Client: The target is a CopY/TcrY family copper transport repressor from Bacillota, possibly just one domain of it. Where does my antibody Fv sit on it?

Target: MISISTYNLTATTKLIMDYLWDFPEGTSFREIYKHFTEVKGRDWKRQTLYTYLTILMEQGFLRTEGSRRRTTYIPAISRDAYREFHAKEILEDAYDNSLVKFVTAYAKSDNITKEDADAIIAILNDTVK

Starting Fv: VH: EVQLVESGGGLVQPGGSLRLSCAASGYSLRYYKMHWVRQAPGKGLEWVGYNLPRLGTTNYNEKFKGRFTISSDKSKNTAYLQMNSLRAEDTAVYYCSRSDVQIWADYWGQGTLVTVSS VL: DIQMTQSPSSLSASVGDRVTITCRASQADILLIAWYQQKPGKAPKLLIYSNSNLLTGVPSRFSGSGSGTDFTLTISSLQPEDFATYYCQEFSTDYLTFGQGTKVEIK

The predicted pose of the binder on its target:
Amino acid sequence: MISISTYNLTATTKLIMDYLWDFPEGTSFREIYKHFTEVKGRDWKRQTLYTYLTILMEQGFLRTEGSRRRTTYIPAISRDAYREFHAKEILEDAYDNSLVKFVTAYAKSDNITKEDADAIIAILNDTVK
Amino acid sequence: EVQLVESGGGLVQPGGSLRLSCAASGYSLRYYKMHWVRQAPGKGLEWVGYNLPRLGTTNYNEKFKGRFTISSDKSKNTAYLQMNSLRAEDTAVYYCSRSDVQIWADYWGQGTLVTVSS
Amino acid sequence: DIQMTQSPSSLSASVGDRVTITCRASQADILLIAWYQQKPGKAPKLLIYSNSNLLTGVPSRFSGSGSGTDFTLTISSLQPEDFATYYCQEFSTDYLTFGQGTKVEIK
């Protein structure tokens, strides 16, 4: 695993999880399929969606609960938990677990405004004893 | 190159406890679910649960909740099955298993026998 | 929870026979199953995934079919090394549910 993208959300699986995160109690295959083929206009066969859902379950972003009638697909972690985890993995994989290295790399291209810098400083002061 | 080796099985009395280990080599267990599956003598395969170390998540067959705990130690590349309040019906060969649905790979250990008997 | 029911539970057959094993899921939404072969004293071995896809190295005499709740493993011409127990397993959820197994014995 050289890249976190091998085990993280792709553009398509992110789109699916963005939908599912609005339904933390879960939804059915039928509703997911209807949404992506009828609302989003994707040209997907049912097998295509099952493959994406299987990948998401293997990656740990999705879990299921079964009843006698059908399977309910439920986000295994929240959107906020994913963001926290994703941030930690980026630091770990690309920046030696150094927030300083990350901020330094980002700041080199004039990507940080004064407003953002002040807000970040405030967050860090509130977090650190 | 990928290998899974279970250990820690043995004879234990009803009500006792036992911890099984699944040592992984040839890959980092952090990124993959590790399933535990058992098979009582002469019986079929029964899923126990999994741990996914990367996200710190677990899932259990409801039958075993409260008695069994699945965990891992990333530094030792090892998964664990802690079994408590053991009963005679828990006598089985216990397997660890890992799959990767993106490349359709399937890996199993050789199993470790747990016997619960007076 | 999902239940997977195999039939028959056992069968006797001769080398060269066509063998058919069925697996029925308790839910209509199951579209992905796997088939495993297990020999005595050995761990299970995956043969077929996603209903009909053979793993590399699995002989072409093995085939899988079905959809919805009904799935079939077929061995077109049974060989001596095929005497084993076969399990289906649903593959479309985050937990593993196995069928109870089908033992294939030499007649």

Consultant: It straddles the target helix carrying Y50, T54, M57 and E58. The heavy chain extends to Y7, F85 and E89, and the light chain to the hairpin from R63 to T71. Every structure and outcome here comes from a prediction model, with no experimental check. Numbering is sequential along each chain. Antibody residues are labelled heavy or light, and unlabelled ones are the target's.

Client: With the starting design as the reference, what does heavy K33L do?

Consultant: It is predicted to be deleterious. The lysine, in CDR-H1, hydrogen-bonds to the M57 backbone and lies against E58. Leucine cannot make that bond, which may matter here, but the mutant has no reliable pose to inspect. The reference stays.

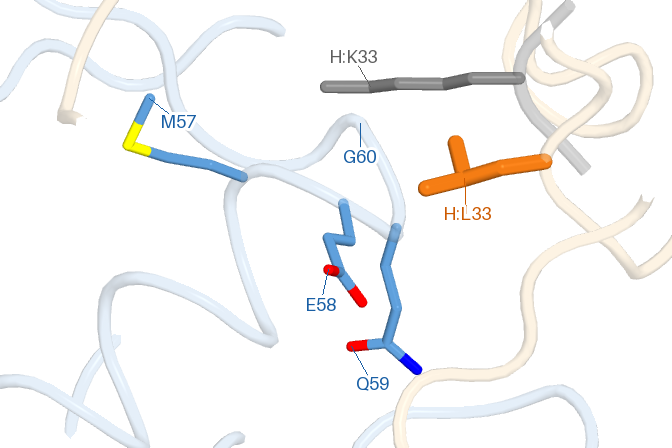
Heavy K33L near target M57 and E58, with the old side chain gray, the new one orange and target residues blue. These views use one predicted model apiece and draw its polar contacts as dashes; the description keeps to bonds found in a majority of the models.

Client: What about heavy S99R, in CDR-H3?

Consultant: Predicted affinity is higher, so this mutant becomes the reference. Serine and arginine both only graze E58, and some packing on F61, T64 and M57 disappears elsewhere. A positive charge near that glutamate could help, though the contacts themselves don't account for the gain.

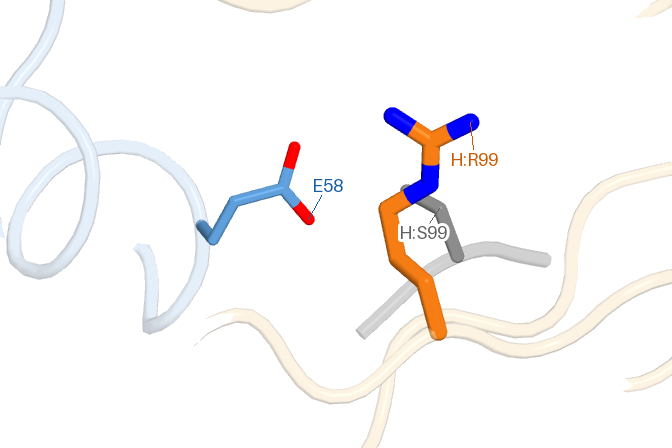
Heavy S99R beside target E58.

Client: And heavy R54M/light D29Y together?

Consultant: The pair is predicted to be neutral and is not kept. In CDR-H2, heavy R54 hydrogen-bonds to N8 and the Y7 backbone, packs against Y7 and F85, and forms a salt bridge with E89. Methionine retains only F85. In CDR-L1, light D29 has no stable contact, whereas tyrosine reaches R68. Heavy Q102 also gains a bond to the N8 backbone, so gains may offset losses.

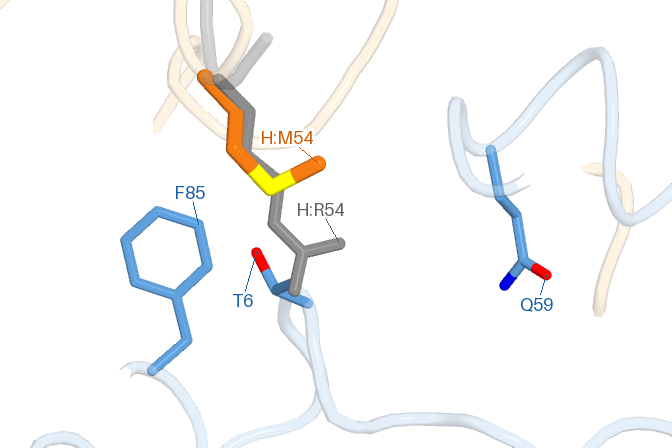
Heavy R54M with target T6, Q59 and F85, the old binder overlaid on the new pose.

Client: How does heavy Q102T fare?

Consultant: It ranks about level, leaving the reference unchanged. This CDR-H3 glutamine bonds to the T6 backbone and rests on T6 and I55, while the shorter threonine just brushes I55. New packing elsewhere, including heavy V101 on T54 and heavy L55 on F61, may compensate.

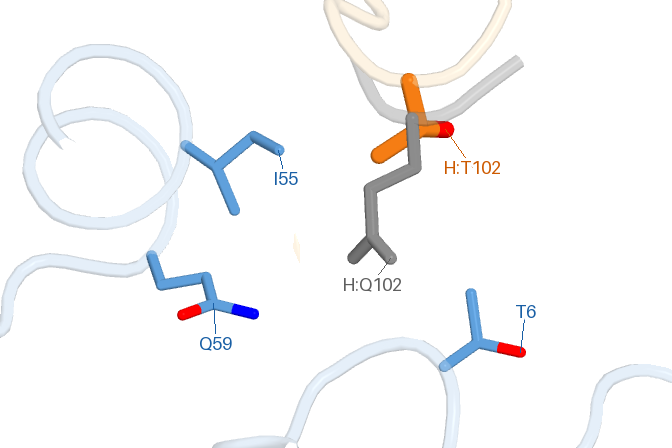
Heavy Q102T near target T6, I55 and Q59.

Client: What happens with light D94V, in CDR-L3?

Consultant: That mutant comes out behind in the prediction and is dropped. Neither the aspartate in the current reference nor the valine holds a steady contact, and light D29 even gains a salt bridge with R68. The contacts leave this result unexplained.

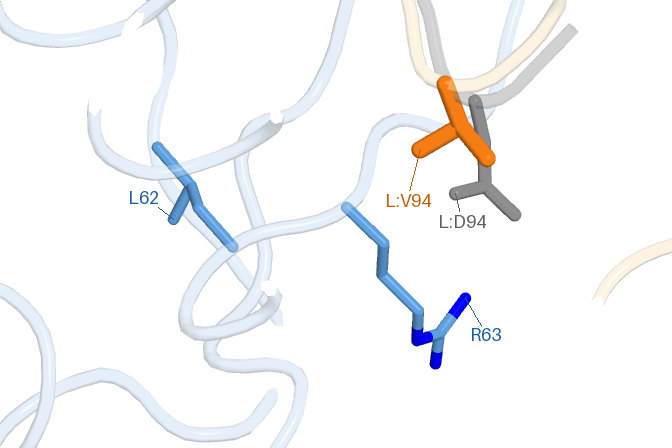
Light D94V near target L62 and R63.

Client: Suppose we combine heavy V101N/light L32T.

Consultant: Predicted affinity is essentially unchanged, and the reference stands. At heavy 101, in CDR-H3, packing on I55 and E58 gives way to a hydrogen bond with E58. In CDR-L1, light L32 covers Q47, Y50 and T54, and the smaller threonine loses them all. The pose also shifts, adding contacts with F61, T64 and M57, so neither swap can be judged separately.

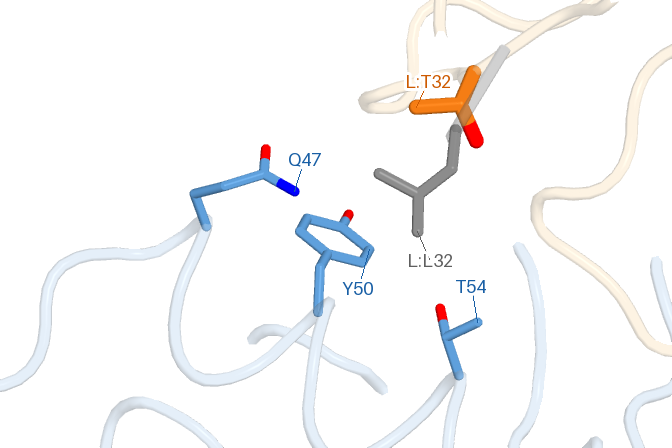
Light L32T with target Q47, Y50 and T54.

Client: What does heavy Y32L change?

Consultant: It is predicted to be neutral and is not carried forward. Both side chains pack against Y7 from CDR-H1, which suggests that a nonpolar surface suffices here without an aromatic ring.

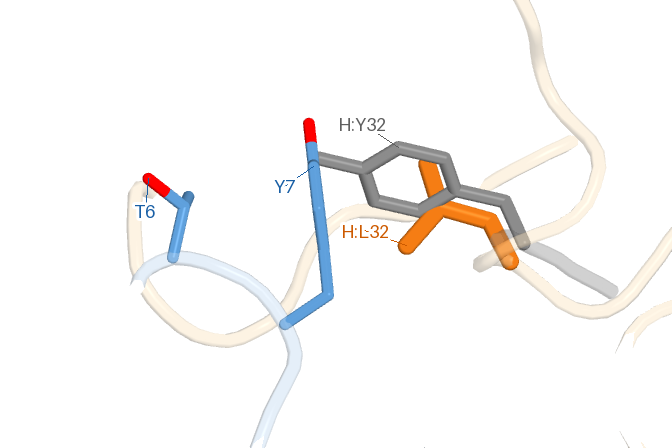
Heavy Y32L beside target T6 and Y7.

Client: And light S92I, in CDR-L3?

Consultant: This swap is predicted to be beneficial, and it joins heavy S99R in the reference. Serine hydrogen-bonds to Y50 and touches it. Isoleucine gives up that bond, still packs against Y50, and bonds to Y73 through its own backbone. A larger nonpolar group plausibly suits the tyrosine ring and settles the loop. Further away, heavy R30 gains a salt bridge with D93 and heavy L55 reaches F61.

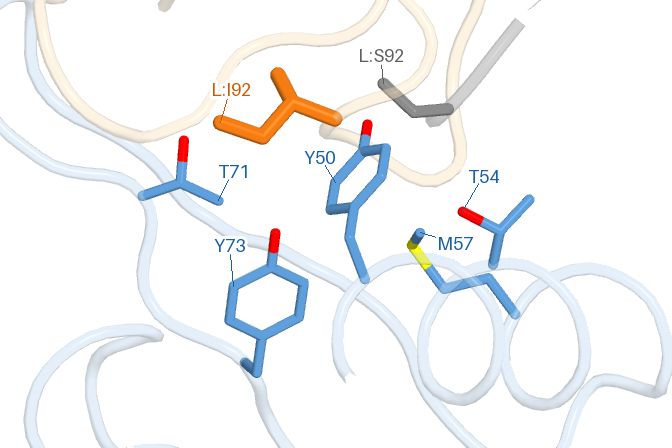
Light S92I among target Y50, T54, M57, T71 and Y73.

Client: How about light Y95I, in the same loop?

Consultant: It ranks much the same, so the tyrosine stays. The ring only skims T64, and isoleucine has no lasting contact, so there seems little to lose locally. The salt bridge that heavy R99 now makes with E58 is absent in this mutant, without an evident cost.

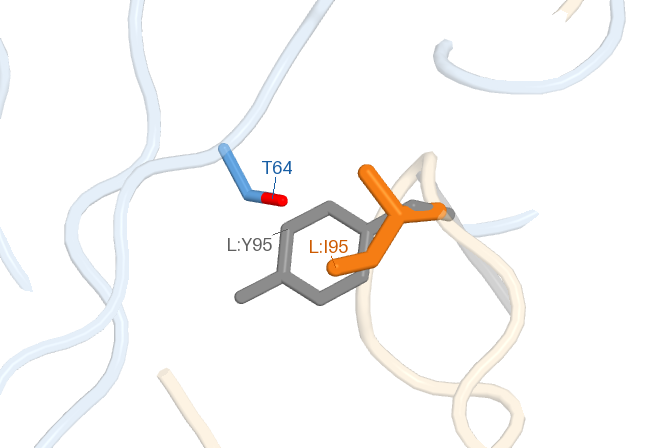
Light Y95I near target T64.

Client: What about heavy R30Y/K33L, both in CDR-H1?

Consultant: Predicted affinity is far higher, and both swaps enter the reference. Heavy R30 forms salt bridges with E89, E92 and D93, whereas tyrosine only brushes F85. Heavy L33 loses the lysine's bond to the M57 backbone but still packs on E58. Their neighbours rearrange: heavy Y31 gains I2, heavy Y32 leaves Y7 for T6, and heavy L52 meets Q59.

Heavy K33L alone ranks worse in the starting design, so context matters. Perhaps heavy R99 now supplies the charge beside E58, or perhaps heavy Y30 lets the loop sit differently. No mutant isolates heavy R30Y, so the credit belongs to the pair.

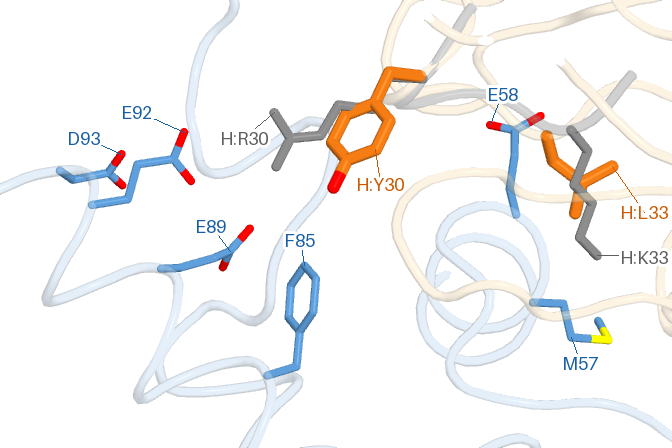
Heavy R30Y/K33L with target M57, E58, F85, E89, E92 and D93.

Client: How does heavy R54Y/light D29I compare?

Consultant: It ranks far worse and is discarded. In the reference, heavy R54 engages Y7, F85 and E89, while light D29 now has a salt bridge with R46 and a bond from its backbone to Y50. The mutant has no dependable pose, so its contacts are unknown.

Losing both charges may be the problem. The neutral heavy R54M/light D29Y also removes them, but from a reference where light D29 is idle and heavy R30 is still available to the acidic patch. The different replacement side chains could matter too.

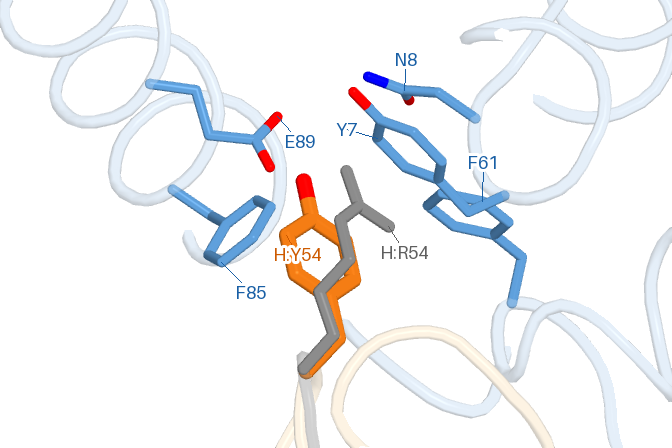
Heavy R54Y with target Y7, N8, F61, F85 and E89, the mutant overlaid on the earlier design's pose.

Client: What does heavy V101K do?

Consultant: It comes out behind in the prediction, so valine remains. The valine nestles against T54, I55 and E58, with its backbone bonded to E58. Lysine keeps the E58 contacts but loses T54 and I55. It forms no salt bridge of its own, and the one from heavy R99 disappears. A compact side chain seems to fit this helix face better than an extra charge.

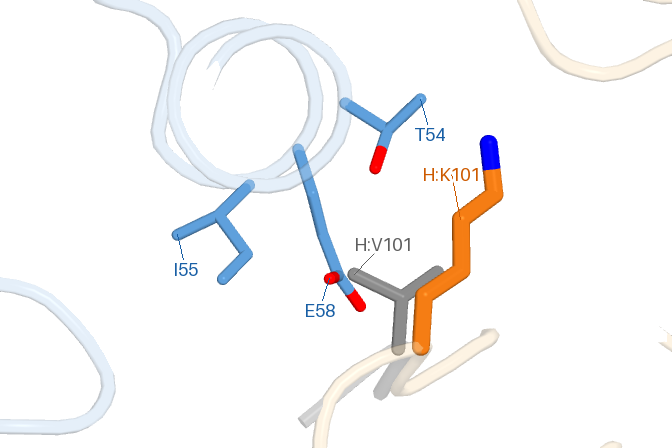
Heavy V101K against target T54, I55 and E58.

Client: And heavy L33Y?

Consultant: The swap is predicted to be strongly deleterious and is not kept. Tyrosine packs against E58 as leucine does, but the pose moves: heavy Y31 loses I2 and Y7, and heavy Y32 loses I2. New contacts appear with Q59 and F29. The ring is probably too bulky to let CDR-H1 sit as before.

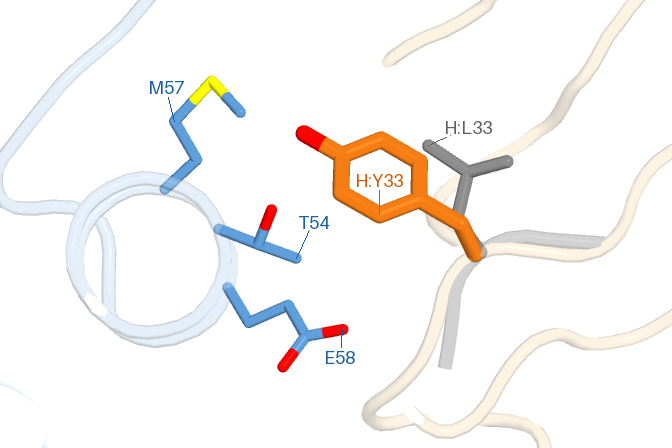
Heavy L33Y with target T54, M57 and E58, the old binder overlaid on the new pose.

Client: What about light F91I, in CDR-L3?

Consultant: Predicted affinity holds about steady, and phenylalanine stays. Isoleucine loses the ring's packing on T54 but preserves the hydrogen bond from the binder's backbone to that threonine. The ring therefore appears to contribute little.

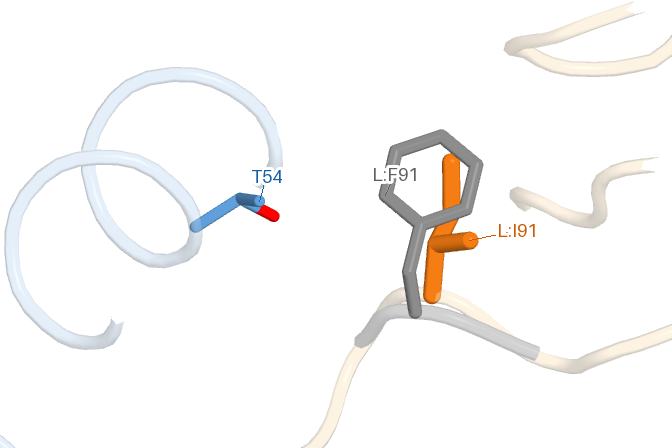
Light F91I beside target T54.

Client: How does heavy V101Q fare?

Consultant: Predicted affinity is lower, and the reference holds. Like lysine, glutamine keeps the packing and backbone bond with E58, loses T54 and I55, and comes with the loss of the heavy R99 salt bridge. Since glutamine is uncharged, length is the likelier shared problem. That fits the neutral result with the shorter asparagine, although it comes paired with another swap in an earlier reference.

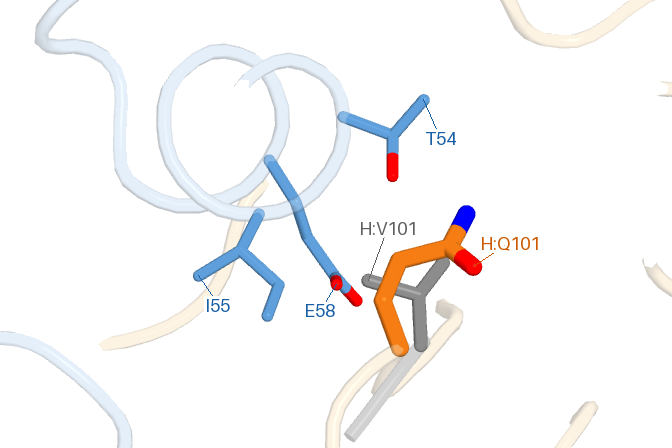
Heavy V101Q against target T54, I55 and E58.

Client: Which design is best overall?

Consultant: The one carrying heavy R30Y/K33L/S99R and light S92I. It ranks far better than the start, and its interface is predicted with confidence.

Final Fv: VH: EVQLVESGGGLVQPGGSLRLSCAASGYSLYYYLMHWVRQAPGKGLEWVGYNLPRLGTTNYNEKFKGRFTISSDKSKNTAYLQMNSLRAEDTAVYYCSRRDVQIWADYWGQGTLVTVSS VL: DIQMTQSPSSLSASVGDRVTITCRASQADILLIAWYQQKPGKAPKLLIYSNSNLLTGVPSRFSGSGSGTDFTLTISSLQPEDFATYYCQEFITDYLTFGQGTKVEIK

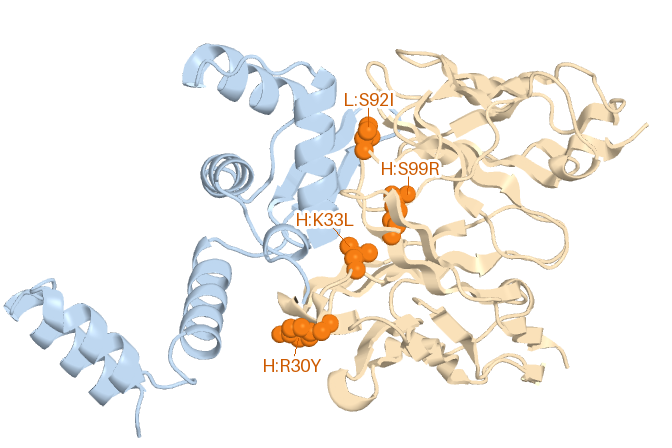
The whole final complex, with the target pale blue, the binder pale orange and side chains that differ from the start as orange spheres.

Client: So what does this target want from a binder?

Consultant: The predictions favor close nonpolar packing along the central helix, supported by a few well-placed charges. That means compact valine at heavy 101 against T54 and I55, isoleucine at light 92 against Y50, and arginine at heavy 99 beside E58. Leucine at heavy 33 is favored in the company of heavy Y30 and these other swaps, but not alone.

On one flank, heavy Y31 and heavy Y32 cover the target's N-terminal segment, heavy L55 lies against F61 and F85, and heavy R54 pairs with E89. On the other, light D29 pairs with R46, while light Q27 and light D94 hydrogen-bond to the hairpin. Heavy 32, heavy 102, light 91 and light 95 each tolerate the smaller side chain tried.

The predictions argue against long polar side chains at heavy 101, tyrosine at heavy 33, valine at light 94, and replacing heavy R54 and light D29 together once both make salt bridges. Salt bridges alone are a poor guide, since the large predicted gain comes with giving up those of heavy R30.